Replacements in an antibody Fv modelled against a DUF1036 protein

The starting design was an antibody Fv directed at a DUF1036 domain-containing protein from Planctomycetaceae. All structures and effects on binding were computed, and none was measured.

Target sequence: MTLRCLSTSLLFTLLLTATAVAQEMTPYSFKNQTSTSVWVAVGFNENGNFVSSGWFEVKPNATLTGFGTYDGVVYYSAFAWDGQKRTAKWGGNDKRVFVEDPSEGFRLVESETRTGGKIKKVGMKKVKITQSGQSIVLR

Starting design: VH: EVQLQQSGPELVKPGASVKMSCKASGYTFTSSHMHWVKQKPGQGLEWIGYINTYNGNTKYNEKFKGKATLTSDKSSSTAYMELSSLTSEDSAVYYCARDYPFDYWGQGTLVTVSA VL: DIVMTQSPATLSVTPGDRVSLSCRASQSIDLGVHWYRQKSHESPRLLIKYESTLDSGIPSRFSGSGSGSDFTLSINSVEPEDVGVYYCQNSFFSPHTFGSGTKLEIK

Here is the predicted structure of the unmutated complex.
């Protein structure tokens, strides 16, 4: 049995172990059923870290895809913006989560983050994602 | 296992354009901006701008407005930069980097502008 | 545009030395200064984020400090592998400017 045969057997074993360790991401979306843009921040677990990310604009009456969760749990906070001020708010008190506000974009790892400057904690609502493609509706 | 894999080196003539790529893997592509950074040989780092890989919005350093154009493709998890009207001043290595701060960088794309 | 001024431009040291690299911002920054090392022929590597937080896998001999407009990267015992150019960066203000760099050399 040549070294190439051993490498093929090793690759087969590695593929089995990789699939046993790999977690599938469950996609979800935000559906904006309002007449204004809604800005969303999310919190989720990734490889043993809690991560927050935002702000994502969901245009009026649009559905925004590209979100995912590894453990079926997501947290979110959102606000409506009319170009001058915030006119509505979505969220909750299920977890206080770091965000950057104001921000052009952020990704924060909870264990490596502290308040100060633009970084603050906001309350977020927990949502369980039980179906692939599930929408979180903003109305 | 976050990786940013950039396209290969480019040898181009003055006045031409070049488009390079940065393919992301190992994380949710849309959860962070993709930044671009220029480094001329033997010189420091210049921030070019970013693209919000989520909605396509861009922010440019004023120095690079009209020179660089940033785009992305969510379906392939790939960010692109096009440089136009090339001159010898554009000869450099160009990096892509993930936002937060720049915790992962591509390997760089060498652009050489030569008559 | 915010200017990040680094000093010294070049620092020649002996292994085991304690060194400090300075970065001065032209405007006050609170949680938005980061530090990178670029070794010869490599991409930059994040060392310190948000003034003082070590990135994962960075040796504890590295530390960051500072507030307002004055920021410092320290190496408490330089090793030969620490040779390279060190850049500070602002992410608090747009554009997200880098400093001009400090080259660390071994004598």
């Amino acid at each position: 049995m040549t070294l190439r045969c051993l490498s093929t057997s090793l690759l087969f074993t590695l593929l089995l172990t990789a699939t046993a360790v790999a977690q599938e991401m469950t996609p979800y979306s935000f559906k904006n059923q309002t007449s204004t843009s809604v800005w969303v921040a999310v919190g989720f677990n990734e490889n043993g870290n809690f991560v927050s990310s935002g702000w994502f604009e969901v245009k009026p009456n649009a559905t925004l895809t590209g979100f995912g969760t590894y453990d079926g749990v997501v947290y979110y906070s959102a606000f409506a913006w009319d170009g001058q001020k915030r006119t509505a708010k979505w969220g909750g008190n299920d977890k206080r989560v770091f965000v950057e506000d104001p921000s052009e974009g952020f990704r924060l790892v909870e264990s490596e983050t502290r308040t100060g400057g633009k970084i603050k904690k906001v309350g977020m609502k927990k949502v369980k994602i039980t179906q692939s493609g599930q929408s979180i509706v903003l109305r | 296992e976050v990786q940013l894999q950039q396209s290969g080196p480019e040898l181009v003539k003055p006045g031409a354009s070049v488009k390079m790529s940065c393919k992301a893997s190992g994380y949710t592509f849309t959860s962070s901006h993709m930044h671009w950074v220029k480094q001329k040989p033997g010189q420091g780092l210049e921030w070019i701008g970013y693209i919000n890989t989520y909605n396509g919005n861009t922010k440019y350093n004023e120095k690079f407005k009209g020179k660089a154009t940033l785009t992305s493709d969510k379906s392939s998890s790939t960010a692109y930069m096009e440089l136009s009207s090339l001159t010898s001043e554009d000869s450099a290595v160009y990096y892509c980097a993930r936002d937060y701060p720049f915790d992962y960088w591509g390997q760089g794309t060498l652009v050489t502008v030569s008559a | 545009d915010i200017v990040m001024t680094q000093s010294p431009a070049t620092l020649s040291v002996t292994p085991g030395d304690r060194v400090s690299l300075s970065c001065r911002a032209s405007q006050s920054i609170d949680l938005g200064v980061h530090w990178y090392r670029q070794k010869s022929h490599e991409s930059p590597r994040l060392l310190i984020k948000y003034e003082s937080t070590l990135d994962s896998g960075i040796p504890s001999r590295f530390s960051g400090s500072g507030s307002g407009s004055d920021f410092t990267l320290s190496i408490n015992s330089v090793e030969p592998e620490d040779v390279g150019v060190y850049y500070c960066q602002n992410s608090f203000f747009s554009p997200h400017t880098f400093g001009s760099g400090t080259k660390l050399e071994i004598k």

Binder residues carry H: or L: for the heavy or light chain, numbered sequentially along each; target residues have no prefix. Initially, H:Y54 lay against F56, L64 and F67, and H:Y100 against R107 and L108, while H:Y50 and H:K59 engaged E104. The light chain met the loop around R114, with L:K49 forming a salt bridge to E112. Each mutant was compared with the parent sequence, the best design up to then.

H:F29M/H:T30M/H:D99I scored far above the starting design and became the parent sequence. In CDR-H1, H:M29 reached G66 and F67, where phenylalanine had made no lasting contact. H:M30 traded a hydrogen bond to the G66 backbone for one to S53 and packing against V42, F44, F56 and F67. In CDR-H3, an aspartate that grazed G105 gave way to an isoleucine against F106 and R107. Better coverage of nonpolar surface probably helped, though no single replacement could be credited.

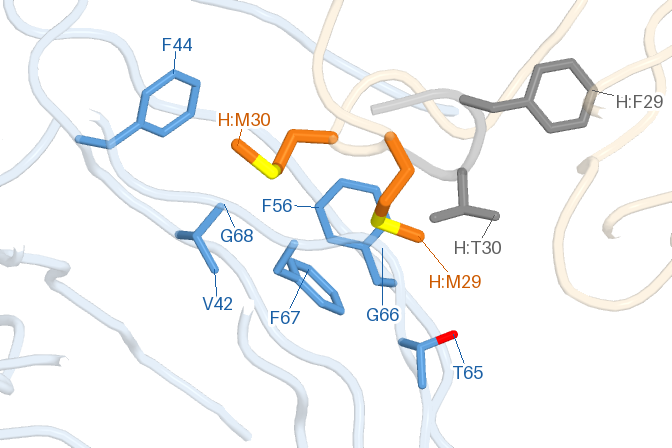
H:T30M and H:F29M near F44, F56 and F67, the old binder laid onto the new pose, with old side chains gray, new ones orange and target residues blue. These views use one predicted model apiece and draw its polar contacts as dashes; the description keeps to bonds found in a majority of the models.

H:N55T, in CDR-H2, scored level with the parent sequence and was not kept. A hydrogen bond to E57 was exchanged for packing on L64, apparently an even trade.

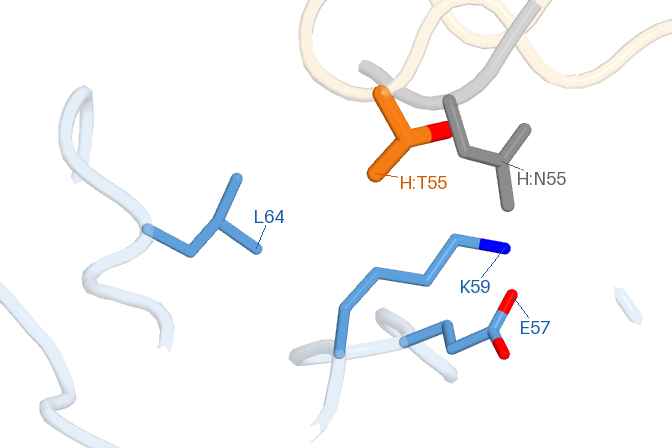
H:N55T with E57, K59 and L64.

L:E51V was predicted to diminish binding sharply, and the complex could not be modelled reliably. This CDR-L2 glutamate had only brushed R114, so the contacts did not explain the drop.

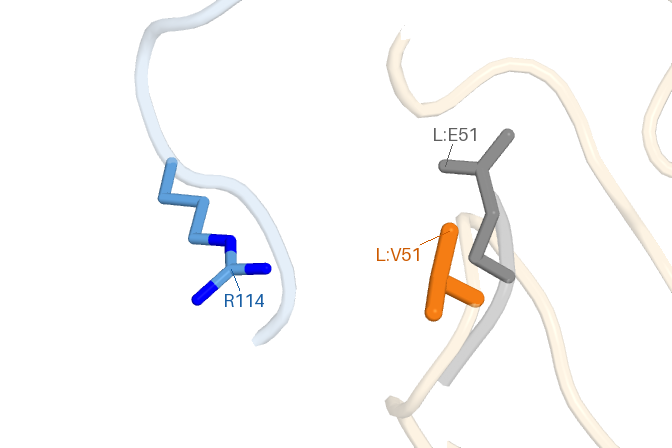
L:E51V with R114.

H:R98F/L:L31I/L:L54G scored far below the parent sequence. H:R98 in CDR-H3 had sat near the like-charged R107, L:L31 in CDR-L1 against R114, G116 and I119, and L:L54 in CDR-L2 at the fringe of E112. No dependable pose emerged to show which replacement mattered.

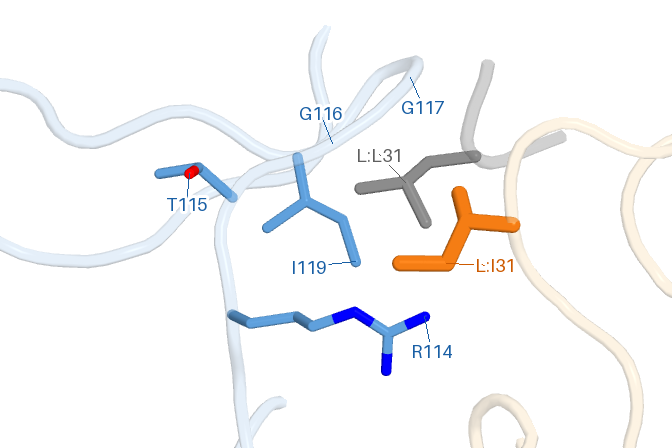
L:L31I with R114, G116 and I119.

H:H33F/L:F92Y was predicted to boost binding and was carried forward. In CDR-H1, histidine had touched E104 and hydrogen-bonded to its backbone; phenylalanine gave up that bond but spanned F56, E104 and G105. In CDR-L3, L:Y92 held K118 just as phenylalanine had. New hydrogen bonds also joined H:Y100 to S103 and L:Y50 to E100. The broader packing of H:F33 was a plausible cause, although it was not isolated.

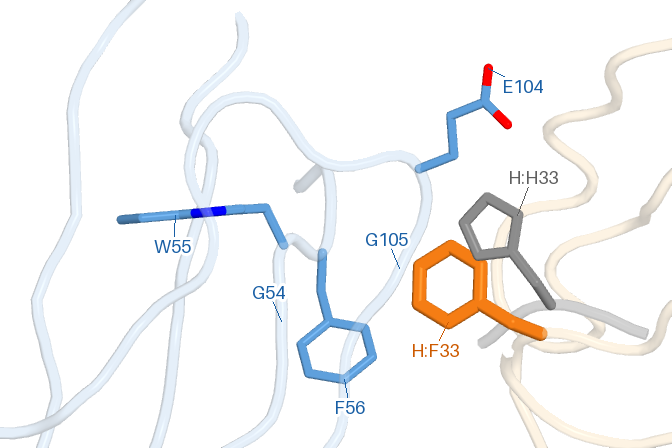
H:H33F with F56, E104 and G105.

H:M29F/H:M30T/L:T53I fell far below the parent sequence. Restoring the original CDR-H1 pair removed packing on F44, F56, G66 and F67, leaving a hydrogen bond from H:T30 to the G66 backbone. H:Y100 also lost its bonds to E100 and S103. Since L:I53 in CDR-L2 still rested on E112, the reversions seemed the likelier cause.

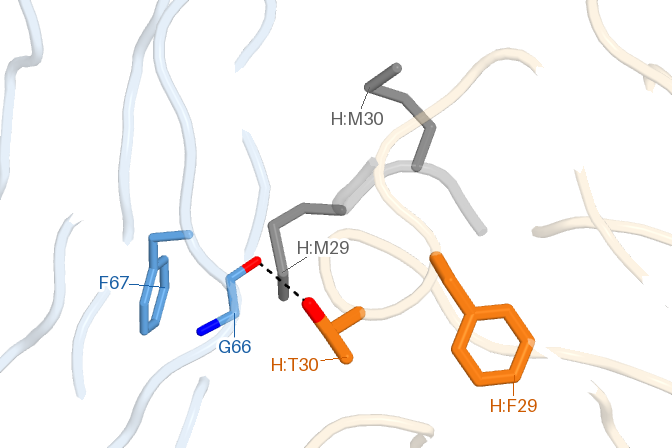
H:M30T and H:M29F with G66 and F67, the old binder laid onto the new pose.

For H:F33M/H:Y50F/L:L31I, predicted binding was greatly diminished. H:M33 touched only G105, while H:F50 in CDR-H2 and L:I31 kept their predecessors' contacts. Losing the ring against F56 and E104 may have been costly, but hydrogen bonds to E57, T65 and S103 disappeared too.

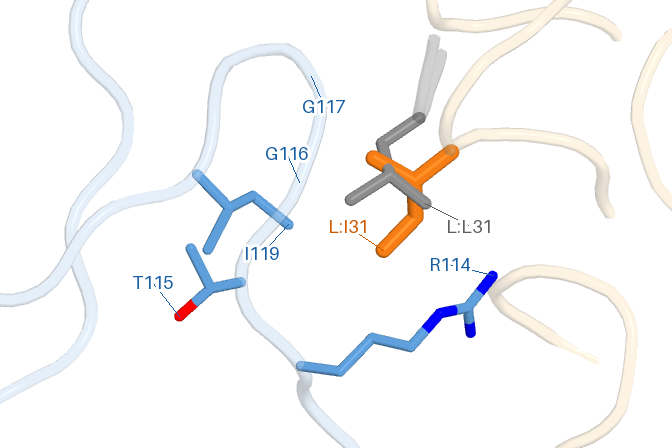
L:L31I with R114, G116 and I119.

H:S32R/H:F33T/L:K49P scored far below the parent sequence and could not be placed with confidence. It put a long, charged side chain near F56 in CDR-H1, removed the neighboring ring, and substituted proline for the framework lysine paired with E112. Any of these could have been responsible.

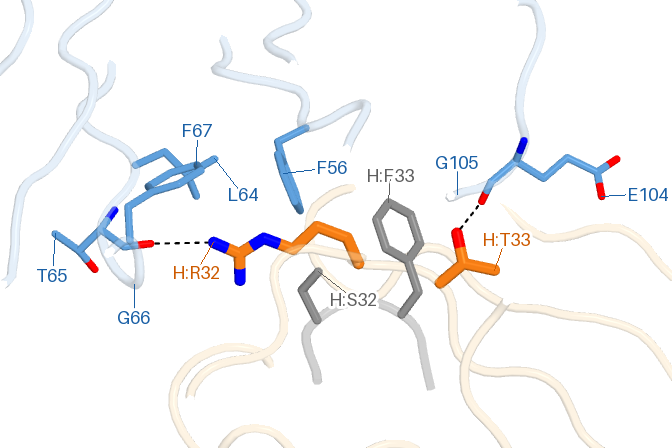
H:F33T and H:S32R with F56, E104 and G105.

H:Y50K/L:T53H was predicted to diminish binding severely. H:K50 formed a salt bridge with E104 where tyrosine had packed, and L:H53 stayed against E112. However, L:Y50 lost hydrogen bonds to E100 and R114, and H:Y100 lost its bond to S103. The new charge pair apparently could not compensate.

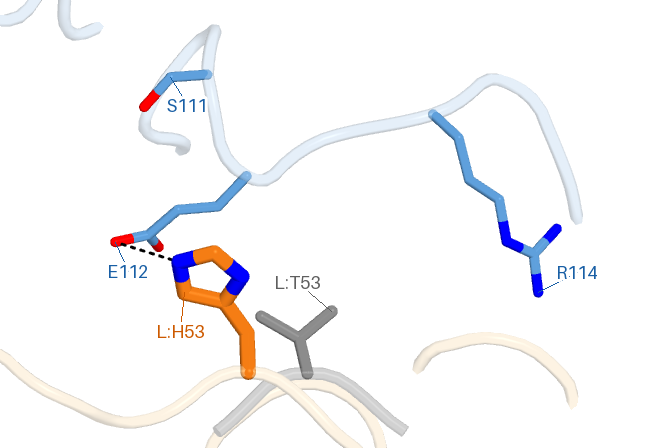
L:T53H with S111, E112 and R114.

H:Y50R/H:N55R/L:Y50S scored below the parent sequence. H:R50 bonded to the E104 backbone in place of packing, and H:R55 exchanged a bond to the E57 backbone for a potentially repulsive position near K59. In CDR-L2, the small L:S50 kept the backbone bond to R114 but no longer reached E100, L108 or I119.

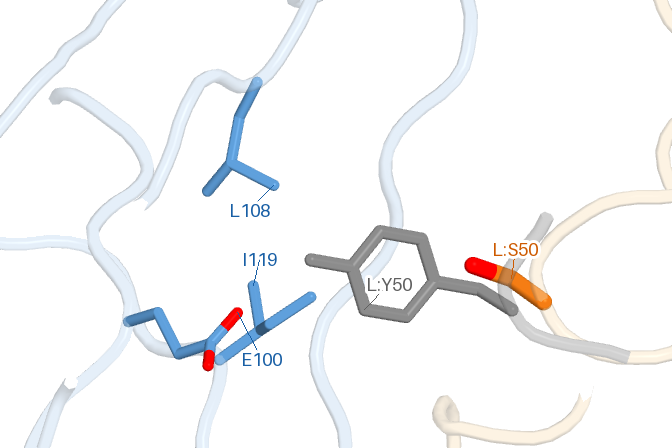
L:Y50S with E100, L108 and I119.

H:Y100Q/L:K49R/L:Y50F also came in below the parent sequence. L:R49 preserved the E112 salt bridge, and L:F50 still covered L108 and I119, but it lacked the hydroxyl for E100. In CDR-H3, H:Q100 retained none of the tyrosine's contacts with E100, S103 and G105. Both tyrosine bonds to E100 were thus gone, which may explain the decline.

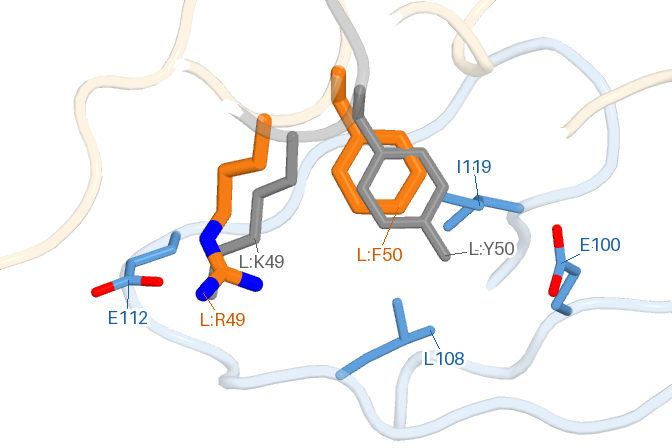
L:Y50F and L:K49R with E100, L108, E112 and I119.

H:T53V scored above the parent sequence and replaced it. Neither residue at this CDR-H2 position touched the target consistently, and a hydrogen bond from H:K74 to T65 was lost, so the contacts did not account for the gain. Exchanging a hydroxyl for a methyl may have acted within the binder.

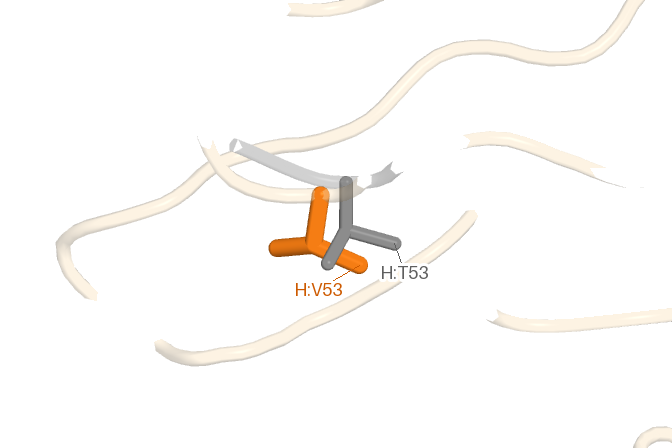
H:T53V, with no target residue close enough to be drawn.

H:M30D left predicted binding essentially unchanged and was set aside. By then the methionine had no persistent target contact. Aspartate formed a salt bridge with R107, a gain perhaps offset by H:I99 slipping off F106.

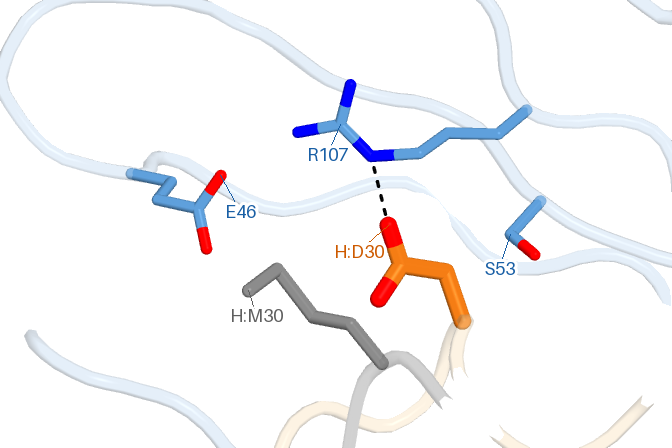
H:M30D with E46, S53 and R107.

H:F33R was predicted to diminish binding. Arginine stayed against E104 and G105 and hydrogen-bonded to the backbones of W55 and E104, but it left F56, and H:I99 lost F106. This lone replacement suggested that nonpolar packing here was worth more than added polar bonds.

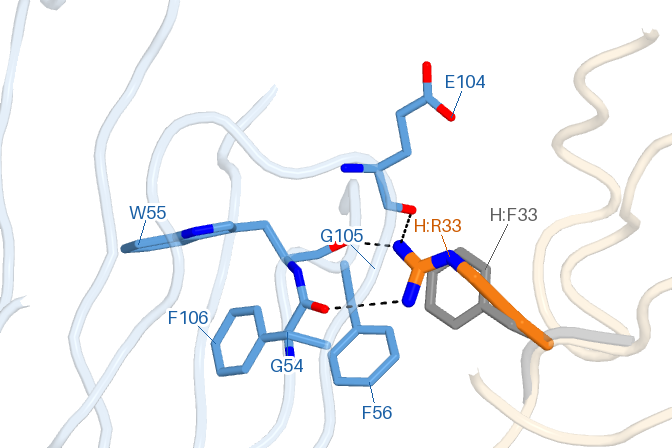
H:F33R with W55, F56, E104 and G105.

H:N57W/L:D30Q scored well below the parent sequence, a large drop. In CDR-H2, tryptophan lay against W39 and E57 but gave up the asparagine's hydrogen bonds to E57 and K59. Nearby, H:M29, H:F33 and H:N55 shed contacts. L:Q30 in CDR-L1 met G116 and G117 as before, so the bulky indole was the likelier cause.

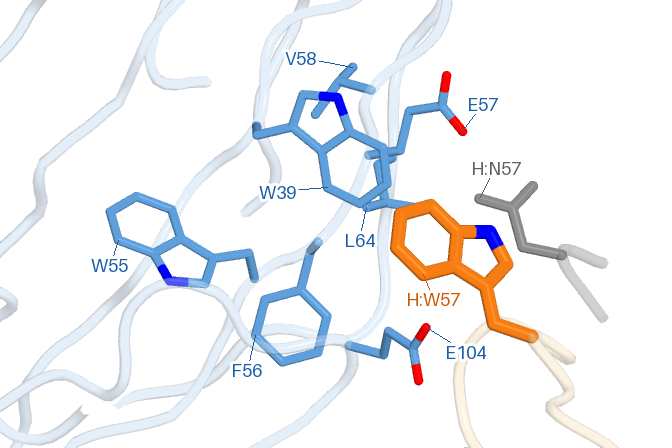
H:N57W with W39, E57 and L64.

With H:I99D/L:D30E, predicted binding diminished steeply. L:E30 preserved the contacts with G116 and G117, whereas H:D99 kept R107 but lost F106. The pose shifted, taking H:M29 off G66 and F67 and H:F33 off E104. A carboxylate probably suited the surface by F106 less well than isoleucine.

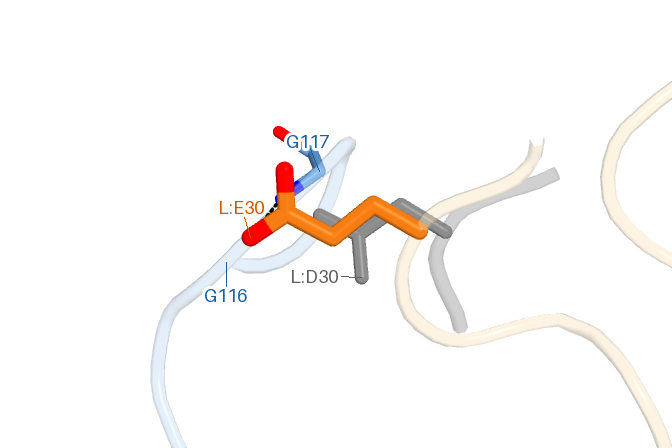
L:D30E with G116 and G117.

H:M29F/H:S32Y/H:F33Y scored below the parent sequence. H:F29 left M25 but added F44 and F56, and H:Y32 reached F56, L64 and the E57 backbone, where serine had hardly made contact. H:Y33, like arginine before it, bonded to the W55 and E104 backbones and left F56. H:N55 lost its bond to E57. The enlarged rings may have crowded the site, though the contacts gave no clear answer.

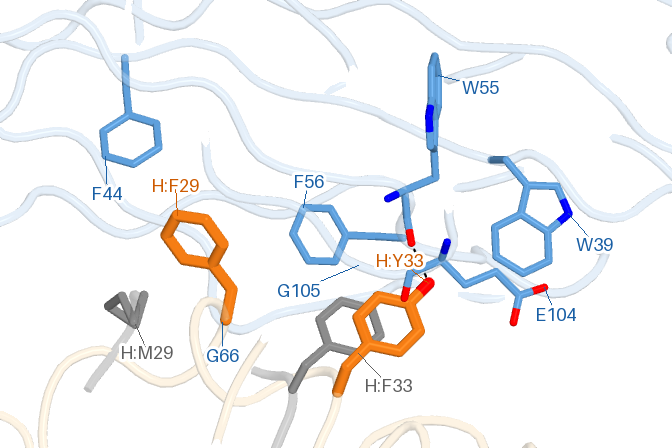
H:F33Y and H:M29F with F44, W55, F56 and E104.

The best design overall combined H:F29M/H:T30M/H:H33F/H:T53V/H:D99I/L:F92Y. It scored far above the start, with a confidently predicted interface.

Final design: VH: EVQLQQSGPELVKPGASVKMSCKASGYTMMSSFMHWVKQKPGQGLEWIGYINVYNGNTKYNEKFKGKATLTSDKSSSTAYMELSSLTSEDSAVYYCARIYPFDYWGQGTLVTVSA VL: DIVMTQSPATLSVTPGDRVSLSCRASQSIDLGVHWYRQKSHESPRLLIKYESTLDSGIPSRFSGSGSGSDFTLSINSVEPEDVGVYYCQNSYFSPHTFGSGTKLEIK

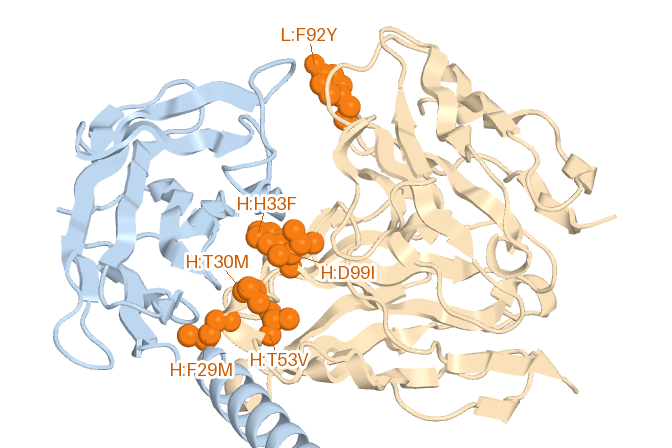
The whole final complex, target pale blue and binder pale orange, with side chains that differ from the start as orange spheres.

For this target, the predictions favored nonpolar heavy-chain side chains over the aromatic surface: H:M29 by F67, H:F33 across F56, E104 and G105, and H:I99 on F106 and R107. Valine was preferred to threonine at H:53, while H:30 tolerated aspartate and H:55 threonine. The best design also retained H:Y100 and L:Y50 bonding to E100, H:Y50 on E104, a compact polar H:N57 by E57 and K59, and the positive L:K49 opposite E112. Most of these preferences rested on combined replacements. The clearest changes to avoid were H:F33R and L:E51V, each unfavorable alone. More tentatively, the predictions argued against aspartate at H:99, bulk at H:57, positive charge at H:50, and polar bonds gained at the expense of packing.